# Side-chain replacements in a minibinder against an archease domain

Target, the archease domain-containing protein of Desulfomonile tiedjei: MMTKDTDRGWSFLEHTADIRMEIRGGNLAELFQNAALGLMDTLFSGCPIAREKNILLEIEELTVEELLVTWLREILYRYQTEGLALADLNVLEISQNKVTGNLVWGSPPENCLPEAEIKGVTYHGLSVQEHESGYLAHIVFDI

Starting minibinder: MEREKEAVLAALREGDRAFDELFRLFFELPHRMSKGEDKRIYEELKRAHREWNIFKHEVYAALAQ

Predicted starting complex, target first:
């Protein structure tokens, strides 16, 4: 198996275990919806998730960056502790300091296995920038 | 003065990294504790992190003067 490494123009470093996600939205609500969907897509790609449970999530933080991290951490926490995956969501209210969302959860199919294990949502390289055409954010997941 | 401000900013970034590690360790460990204890520890971690963020922003405001 040693011969495979000599055929590549790349190698893995100690930091290759991270996932960097770029998120776009025409407004903050769209940005947060896309962030949550992107997190789920990292875990489950192409899996139909049943619609079993609705949970209202309300979060307040001092900055939009902190709000985004807490938003994703809450979703990750429920995924890990409830054994459920996010099927859908709707952001009901949002500002720079608050988000309220209705999250729809369900069990993934028996033959749908997670593609990655996310161990954290981090402040590394975290940014949320507003532009004329909407919002752009960057966030890093530990895996 | 500029060196001192940079040292403070570097220390704040280290605090952020420490909380990233605490959340990572919490999420990595198999949760064999009761569901109630697991939730309580998570809520306390979130509370501590919020207090850190409040302090951090007070320092940013002081440095911007």
């Amino acid at each position: 198996m040693m011969t495979k490494d000599t055929d590549r123009g790349w190698s893995f470093l100690e930091h290759t275990a991270d996932i960097r996600m770029e998120i776009r939205g025409g407004n903050l609500a769209e940005l947060f919806q896309n962030a949550a969907l992107g997190l789920m897509d990292t875990l489950f790609s192409g899996c139909p998730i049943a619609r079993e449970k609705n949970i209202l999530l309300e979060i307040e933080e001092l900055t939009v960056e902190e709000l985004l991290v807490t938003w994703l951490r809450e979703i990750l926490y429920r995924y890990q502790t409830e054994g459920l995956a996010l099927a859908d969501l709707n952001v009901l209210e949002i500002s720079q300091n608050k988000v309220t969302g209705n999250l729809v959860w369900g069990s993934p199919p028996e033959n749908c296995l997670p593609e990655a294990e996310i161990k954290g949502v981090t402040y590394h390289g975290l940014s949320v920038q507003e532009h004329e055409s909407g919002y752009l954010a960057h966030i890093v997941f530990d895996i | 003065m500029e060196r001192e401000k940079e040292a403070v900013l570097a220390a704040l970034r280290e605090g952020d990294r420490a909380f990233d590690e605490l959340f990572r360790l919490f999420f990595e460990l198999p949760h064999r504790m009761s569901k109630g204890e697991d939730k309580r520890i998570y809520e306390e971690l979130k509370r501590a992190h919020r207090e850190w963020n409040i302090f951090k922003h007070e320092v940013y405001a002081a440095l911007a003067q």

The site centred on a helical stretch of the target bearing Glu66, Arg73, Glu74 and Tyr77. Target loops contributed Glu61, Leu62 and Tyr123, and strands contributed Lys119 and Asp142. The 65-residue binder met this mixed charged and aromatic surface with two helices. All structures, and all judgements of whether a replacement strengthened, weakened or maintained binding, were computed rather than measured. A script chose the replacements and applied each set to the best design so far.

## The central helix and its flanks

Design 1 combined Asp20Ala, Phe27Ala and Glu28Asn. Binder Asp20 had formed a salt bridge with target Arg73 and a hydrogen bond to the Tyr123 backbone. Phe27 had rested on target Leu76, Tyr77, Gln80 and Lys119, and Glu28 had paired with that lysine. The set was predicted to destabilize the complex greatly and was discarded. No reliable pose emerged, plausibly because the alanines removed both polar anchoring and a broad aromatic surface.

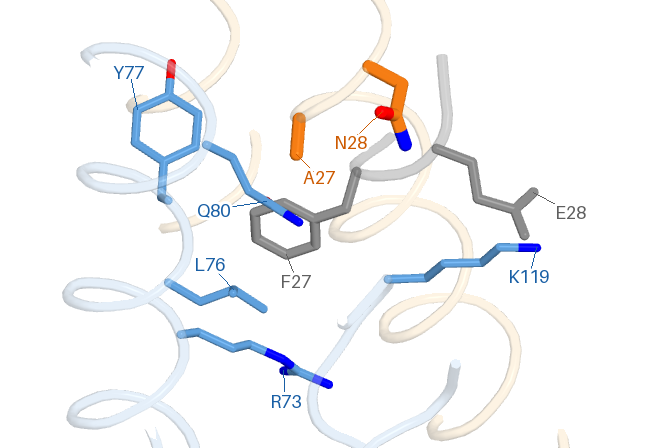
Phe27Ala and Glu28Asn near target Leu76, Tyr77 and Lys119, with old side chains gray, new ones orange and target residues blue. Dashes in these pictures mark polar contacts in a single prediction; the description keeps to bonds found in a majority of the models.

Design 2 introduced Phe26Tyr, Glu28Ile and Lys56Glu, at positions that had contacted target Tyr77, Lys119 and Glu66, respectively. Severe destabilization was predicted, and the starting sequence stayed. The binder could not be placed with confidence. Reversing the charge at position 56 may have turned a salt bridge into repulsion, although that replacement was not tested alone.

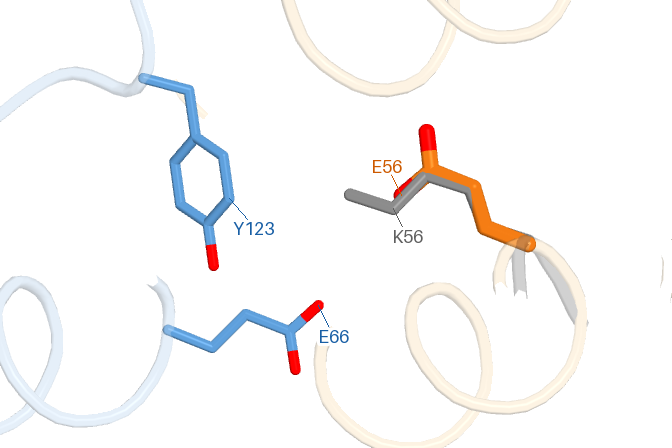
Lys56Glu with target Glu66 and Tyr123.

Design 3 contained only Tyr42Phe. The tyrosine had lain against target Glu74 and Tyr77 while hydrogen bonding to Glu74 and the Arg73 backbone. Removing its hydroxyl was predicted to stabilize the complex, and this became the best design so far. Phe42 packed against all three target residues, though binder Lys56 lost its salt bridge. A hydroxyl must shed water to enter an interface, and its hydrogen bonds here may not have repaid that cost.

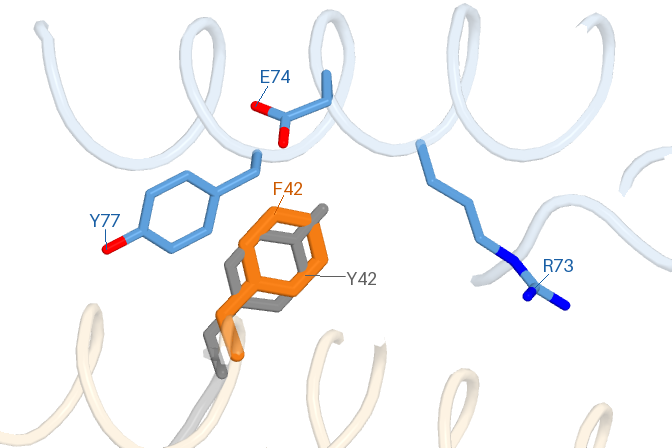
Tyr42Phe beside target Arg73, Glu74 and Tyr77.

Design 4 brought together Lys35Met, Lys39Met and Asn53Arg. Binder Lys35 had only grazed the target, the Lys39 backbone had hydrogen bonded to target Tyr77, and Asn53 had touched target Glu66 while hydrogen bonding to Tyr123. The prediction was a much less stable complex, and the set was dropped. There was no dependable pose to inspect, but arginine may have been too long for the space asparagine occupied.

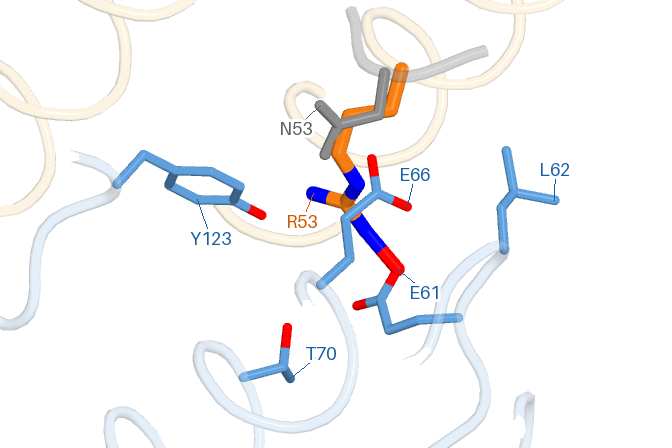
Asn53Arg among target Leu62, Glu66, Thr70 and Tyr123.

In design 5, Phe27Trp accompanied Glu28Pro and Asp38Glu. Binder Phe27 had nestled among target Arg73, Leu76, Tyr77, Gln80 and Lys119, Glu28 had paired with target Lys119, and Asp38 had brushed target Tyr77. These replacements were predicted to destabilize the complex sharply and were not kept. The binding geometry was uncertain. Proline could have disrupted the first helix, and tryptophan could have crowded its surroundings.

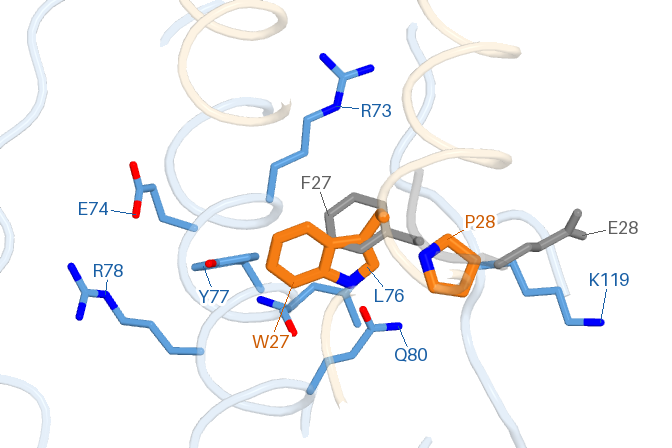
Phe27Trp and Glu28Pro near target Leu76, Tyr77, Gln80 and Lys119.

## The target loops at Tyr123 and Leu62

Design 6 carried Asp16Asn, His49Gln and Ile54Lys. Binder Asp16 and His49 had both leaned on target Tyr123, with the histidine also hydrogen bonding to target Arg73, and Ile54 had touched target Leu62. The combination was predicted to stabilize the complex and was carried forward. The new residues kept those contacts, while binder Arg24 gained a salt bridge to target Asp142 and a hydrogen bond to the Ile143 backbone, despite nearing the like-charged Lys119. A less negative binder may have suited the site's acidic residues, but no single replacement could be credited.

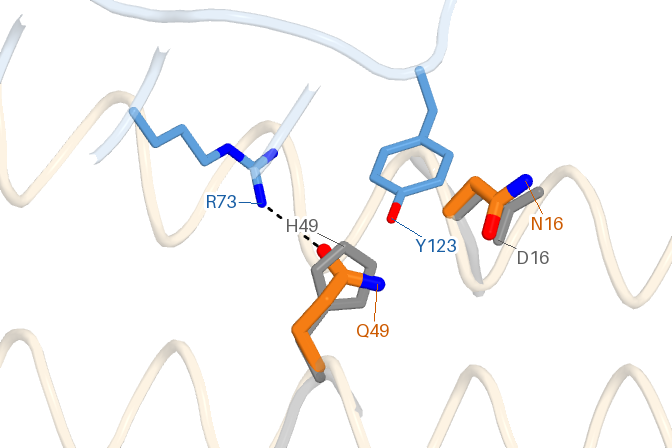
His49Gln and Asp16Asn with target Arg73 and Tyr123.

Design 7 comprised Glu28Arg, Gln49Glu and Arg50Leu. Binder Glu28 and Arg50 had formed salt bridges with target Lys119 and Glu61, respectively, and Gln49 had contacted target Arg73 and Tyr123. A large loss of complex stability was predicted, so design 6 stood. No trustworthy arrangement was found. Removing both charge pairs and setting arginine beside a lysine was a possible cause.

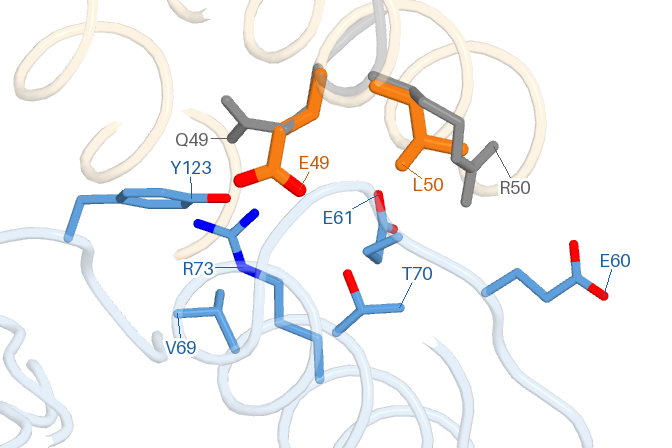
Gln49Glu and Arg50Leu near target Glu61, Arg73 and Tyr123.

Design 8 joined Phe23Trp, Lys56Ile and His57Leu. Binder Phe23 had lain against target Arg73, Lys56 had skimmed target Tyr123, and His57 had touched target Leu62 and hydrogen bonded to Glu66. The set was rejected, being predicted to destabilize the complex strongly. Trp23 still met the arginine, but Ile56 had no stable partner and Leu57 scarcely reached target Leu62. Binder Asn16 and Arg24 also lost contacts. Nonpolar side chains probably suited the surroundings of target Glu66 poorly.

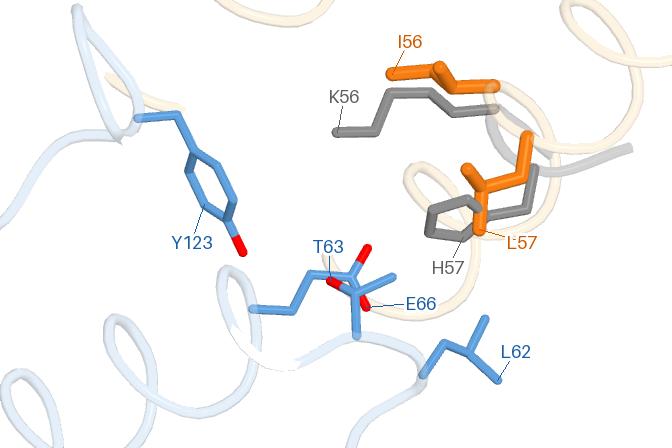
His57Leu and Lys56Ile beside target Leu62, Thr63, Glu66 and Tyr123.

## The target surface along Arg73 and Tyr77

Design 9 introduced Pro30Ile, Asp38Ala and Ala62Ile. Binder Pro30 and Ala62 had made no persistent target contact, and Asp38 had lightly touched target Tyr77. Together they were predicted to stabilize the complex, giving a new best design so far. Ile30 now packed against target Tyr77, Gln80 and Thr81, whereas Ala38 stayed marginal and Ile62 stayed out of contact. The added nonpolar packing, perhaps with a more regular helix, may have outweighed the loss of binder Arg24's polar bonds to target Asp142 and Ile143.

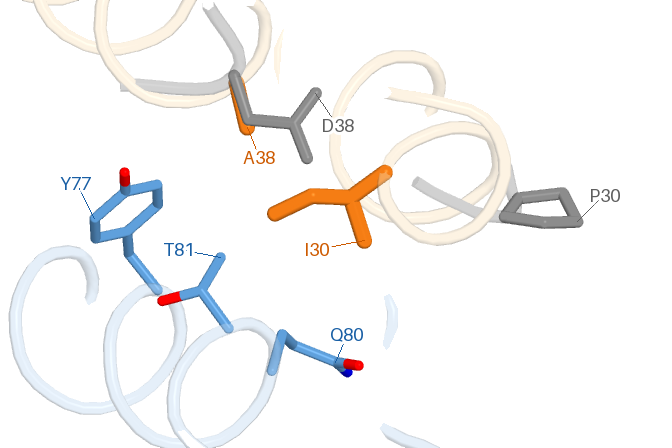
Pro30Ile and Asp38Ala with target Tyr77, Gln80 and Thr81.

Design 10 combined Phe23Met, Glu28Arg and Lys46Gln. The first two positions had touched target Arg73 and Lys119, respectively, and Lys46 had formed a salt bridge with target Glu74. The complex was predicted to be less stable, and design 9 was retained. Met23 preserved the arginine contact, but Arg28 and Gln46 made only glancing ones. Poorer charge matching was a likely contributor.

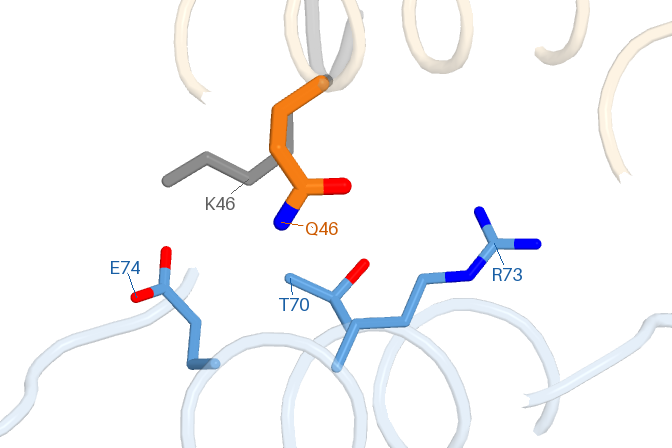
Lys46Gln near target Thr70, Arg73 and Glu74.

The replacements in design 11 were Phe23Pro, Arg24Lys and Asn53Gln. Binder Phe23 had contacted target Arg73, Arg24 had lain against target Lys119 and Asp142, and Asn53 had linked target Glu66 and Tyr123. They were predicted to destabilize the complex severely, and none was kept. The pose was unresolved. Proline, which lacks the backbone hydrogen that a helix relies on, was the most obvious suspect, though the other replacements could have contributed.

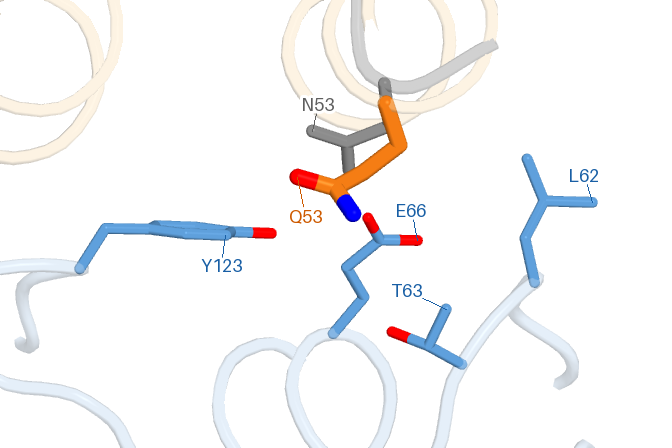
Asn53Gln among target Leu62, Thr63, Glu66 and Tyr123.

Design 12 restored starting residues through Asn16Asp, Phe42Tyr and Gln49His. Binder Asn16 and Gln49 had both touched target Tyr123, and Phe42 had covered target Arg73, Glu74 and Tyr77. The reversion was predicted to destabilize the complex and was set aside. Positions 16 and 49 kept their contacts and Tyr42 regained hydrogen bonds, while binder Arg50 lost a salt bridge and Lys35 gained one. As in design 3, the added hydrogen bonds apparently did not justify a hydroxyl at position 42.

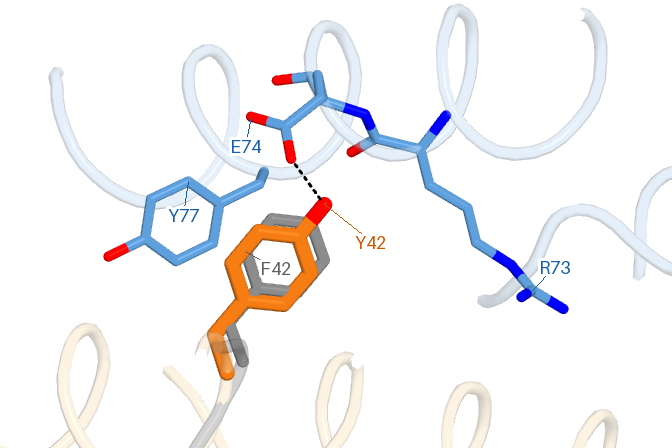
Phe42Tyr beside target Arg73, Glu74 and Tyr77.

Design 13 made the single replacement Asp20Phe. The aspartate had paired with target Arg73, rested on Thr122 and Tyr123, and hydrogen bonded to the latter's backbone. Predicted stability of the complex fell steeply, leaving design 9 in place. Phe20 touched target Thr122 and Asp142 but reproduced neither polar bond, and binder Asn16 and His57 lost packing. This suggested that a small carboxylate tied the target's helix and loop together in a way a bulky ring could not.

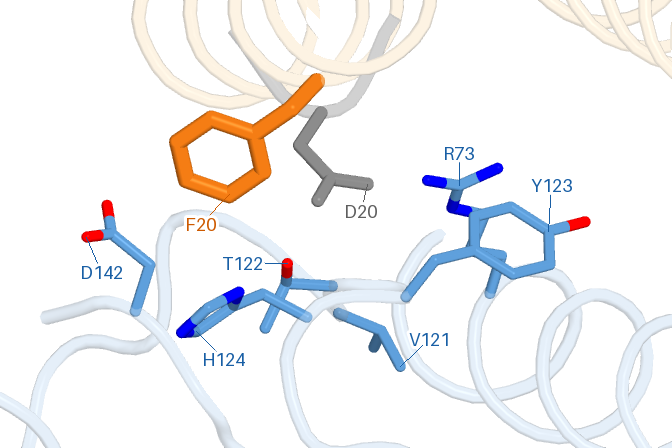
Asp20Phe with target Arg73, Thr122, Tyr123 and Asp142.

## The target's edges at Glu66 and Lys119

Design 14 carried Glu2Thr, Ala18Ile and Lys56Arg. Binder Glu2 and Ala18 had lacked lasting target contacts, and Lys56 had only brushed target Glu66 and Tyr123. The set was predicted to stabilize the complex and was adopted. Arg56 formed a salt bridge with target Glu66, perhaps through its longer reach, although binder His57 lost its packing there. Binder Arg24 recovered its bonds to target Asp142 and Ile143. Thr2 and Ile18 remained outside the interface, but indirect effects could not be excluded.

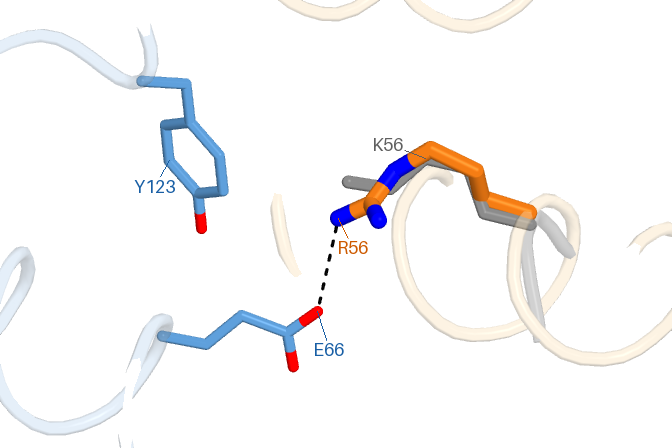
Lys56Arg near target Glu66 and Tyr123.

Design 15 comprised Phe23Asp, Arg24Asn and Glu28Arg. Binder Phe23 had rested on target Arg73, Arg24 had engaged target Lys119, Asp142 and Ile143, and Glu28 had touched the same lysine. Destabilization of the complex was predicted, and design 14 stood. Asp23 nevertheless gained a salt bridge to target Arg73 and a hydrogen bond to the Val121 backbone. Asn24 made only a hydrogen bond to target Asp142, and Arg28 lay against target Lys119. The new bonds may not have compensated for losing the aromatic ring and the reach of Arg24.

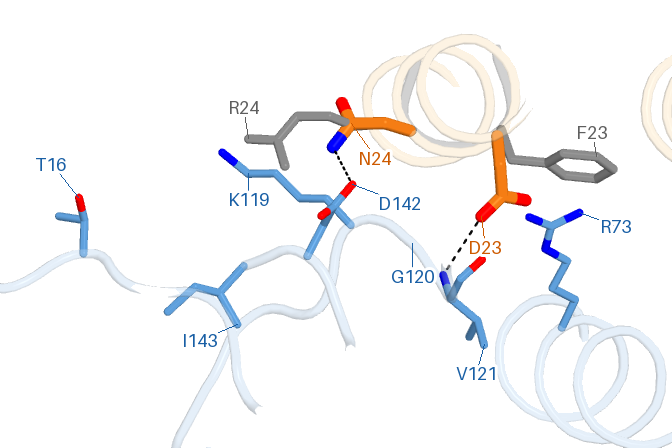
Arg24Asn and Phe23Asp among target Arg73, Lys119, Val121, Asp142 and Ile143.

Design 16 joined Lys39Gln, Asn53Asp and Arg56Leu. The binder's Lys39 backbone had bonded to target Tyr77, Asn53 had contacted target Glu66 and Tyr123, and Arg56 had paired with that glutamate. These replacements were predicted to destabilize the complex and were dropped. Gln39 added a hydrogen bond to target Tyr77, but Leu56 disengaged and Asp53 placed negative charge near target Glu61 and Glu66. This acidic patch probably disfavored gaining an acid while losing a base.

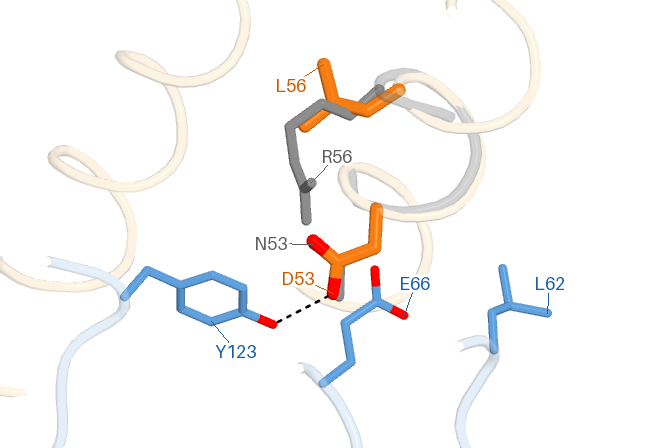
Asn53Asp and Arg56Leu with target Leu62, Glu66 and Tyr123.

Design 17 tested Glu28Asn alone. By this stage the glutamate touched target Lys119 without a salt bridge. The replacement was predicted to leave the stability of the complex essentially unchanged and was not adopted. Asn28 kept the contact, while binder His31 lost a hydrogen bond to target Gln80. Negative charge at position 28 thus seemed dispensable, which pointed to the alanines in design 1, although the surrounding sequence differed.

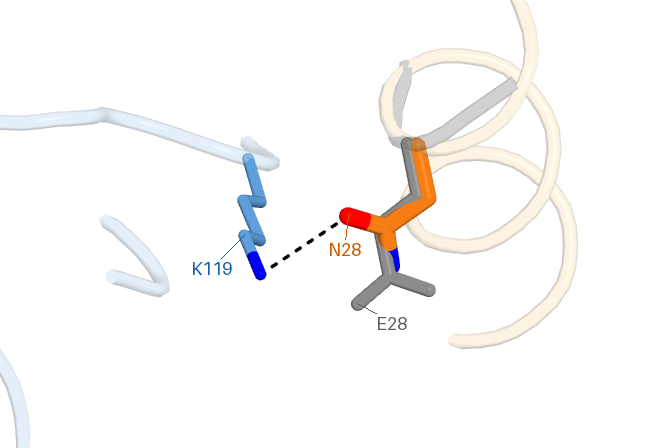
Glu28Asn beside target Lys119.

## The whole interface

The best design overall was design 14: MTREKEAVLAALREGNRIFDELFRLFFELIHRMSKGEAKRIFEELKRAQREWNKFRHEVYAILAQ

It accumulated Tyr42Phe from design 3; Asp16Asn, His49Gln and Ile54Lys from design 6; Pro30Ile, Asp38Ala and Ala62Ile from design 9; and its own Glu2Thr, Ala18Ile and Lys56Arg. Its interface was modelled with confidence, and its complex was predicted to be far more stable than the starting one.

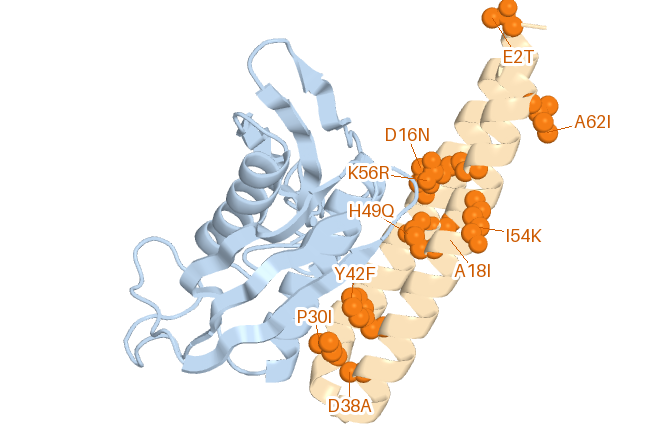
The final complex, with the target pale blue, the binder pale orange and side chains differing from the start as orange spheres.

The predictions favored nonpolar packing around target Tyr77, supplied by binder Phe26, Phe27, Ile30 and Phe42, next to a polar anchor from binder Asp20 to target Arg73 and the Tyr123 backbone. Single replacements gave the firmest evidence, favoring phenylalanine over tyrosine at position 42 and aspartate over phenylalanine at position 20.

Grouped replacements supported the remaining preferences less directly. The favored binder had Phe23 against target Arg73 and neutral amides at positions 16, 49 and 53 around target Tyr123. Its basic residues at positions 24, 46, 50 and 56 met target Asp142, Glu74, Glu61 and Glu66, respectively, and its His57 hydrogen bonded to the last of these. Position 28 accepted glutamate or asparagine.

The predictions disfavored sets that put proline within the first helix, shrank or enlarged binder Phe27, placed arginine at position 28 beside target Lys119, or faced target Glu66 with acidic or purely nonpolar side chains. Additional hydrogen bonds alone were not a reliable sign of better predicted binding.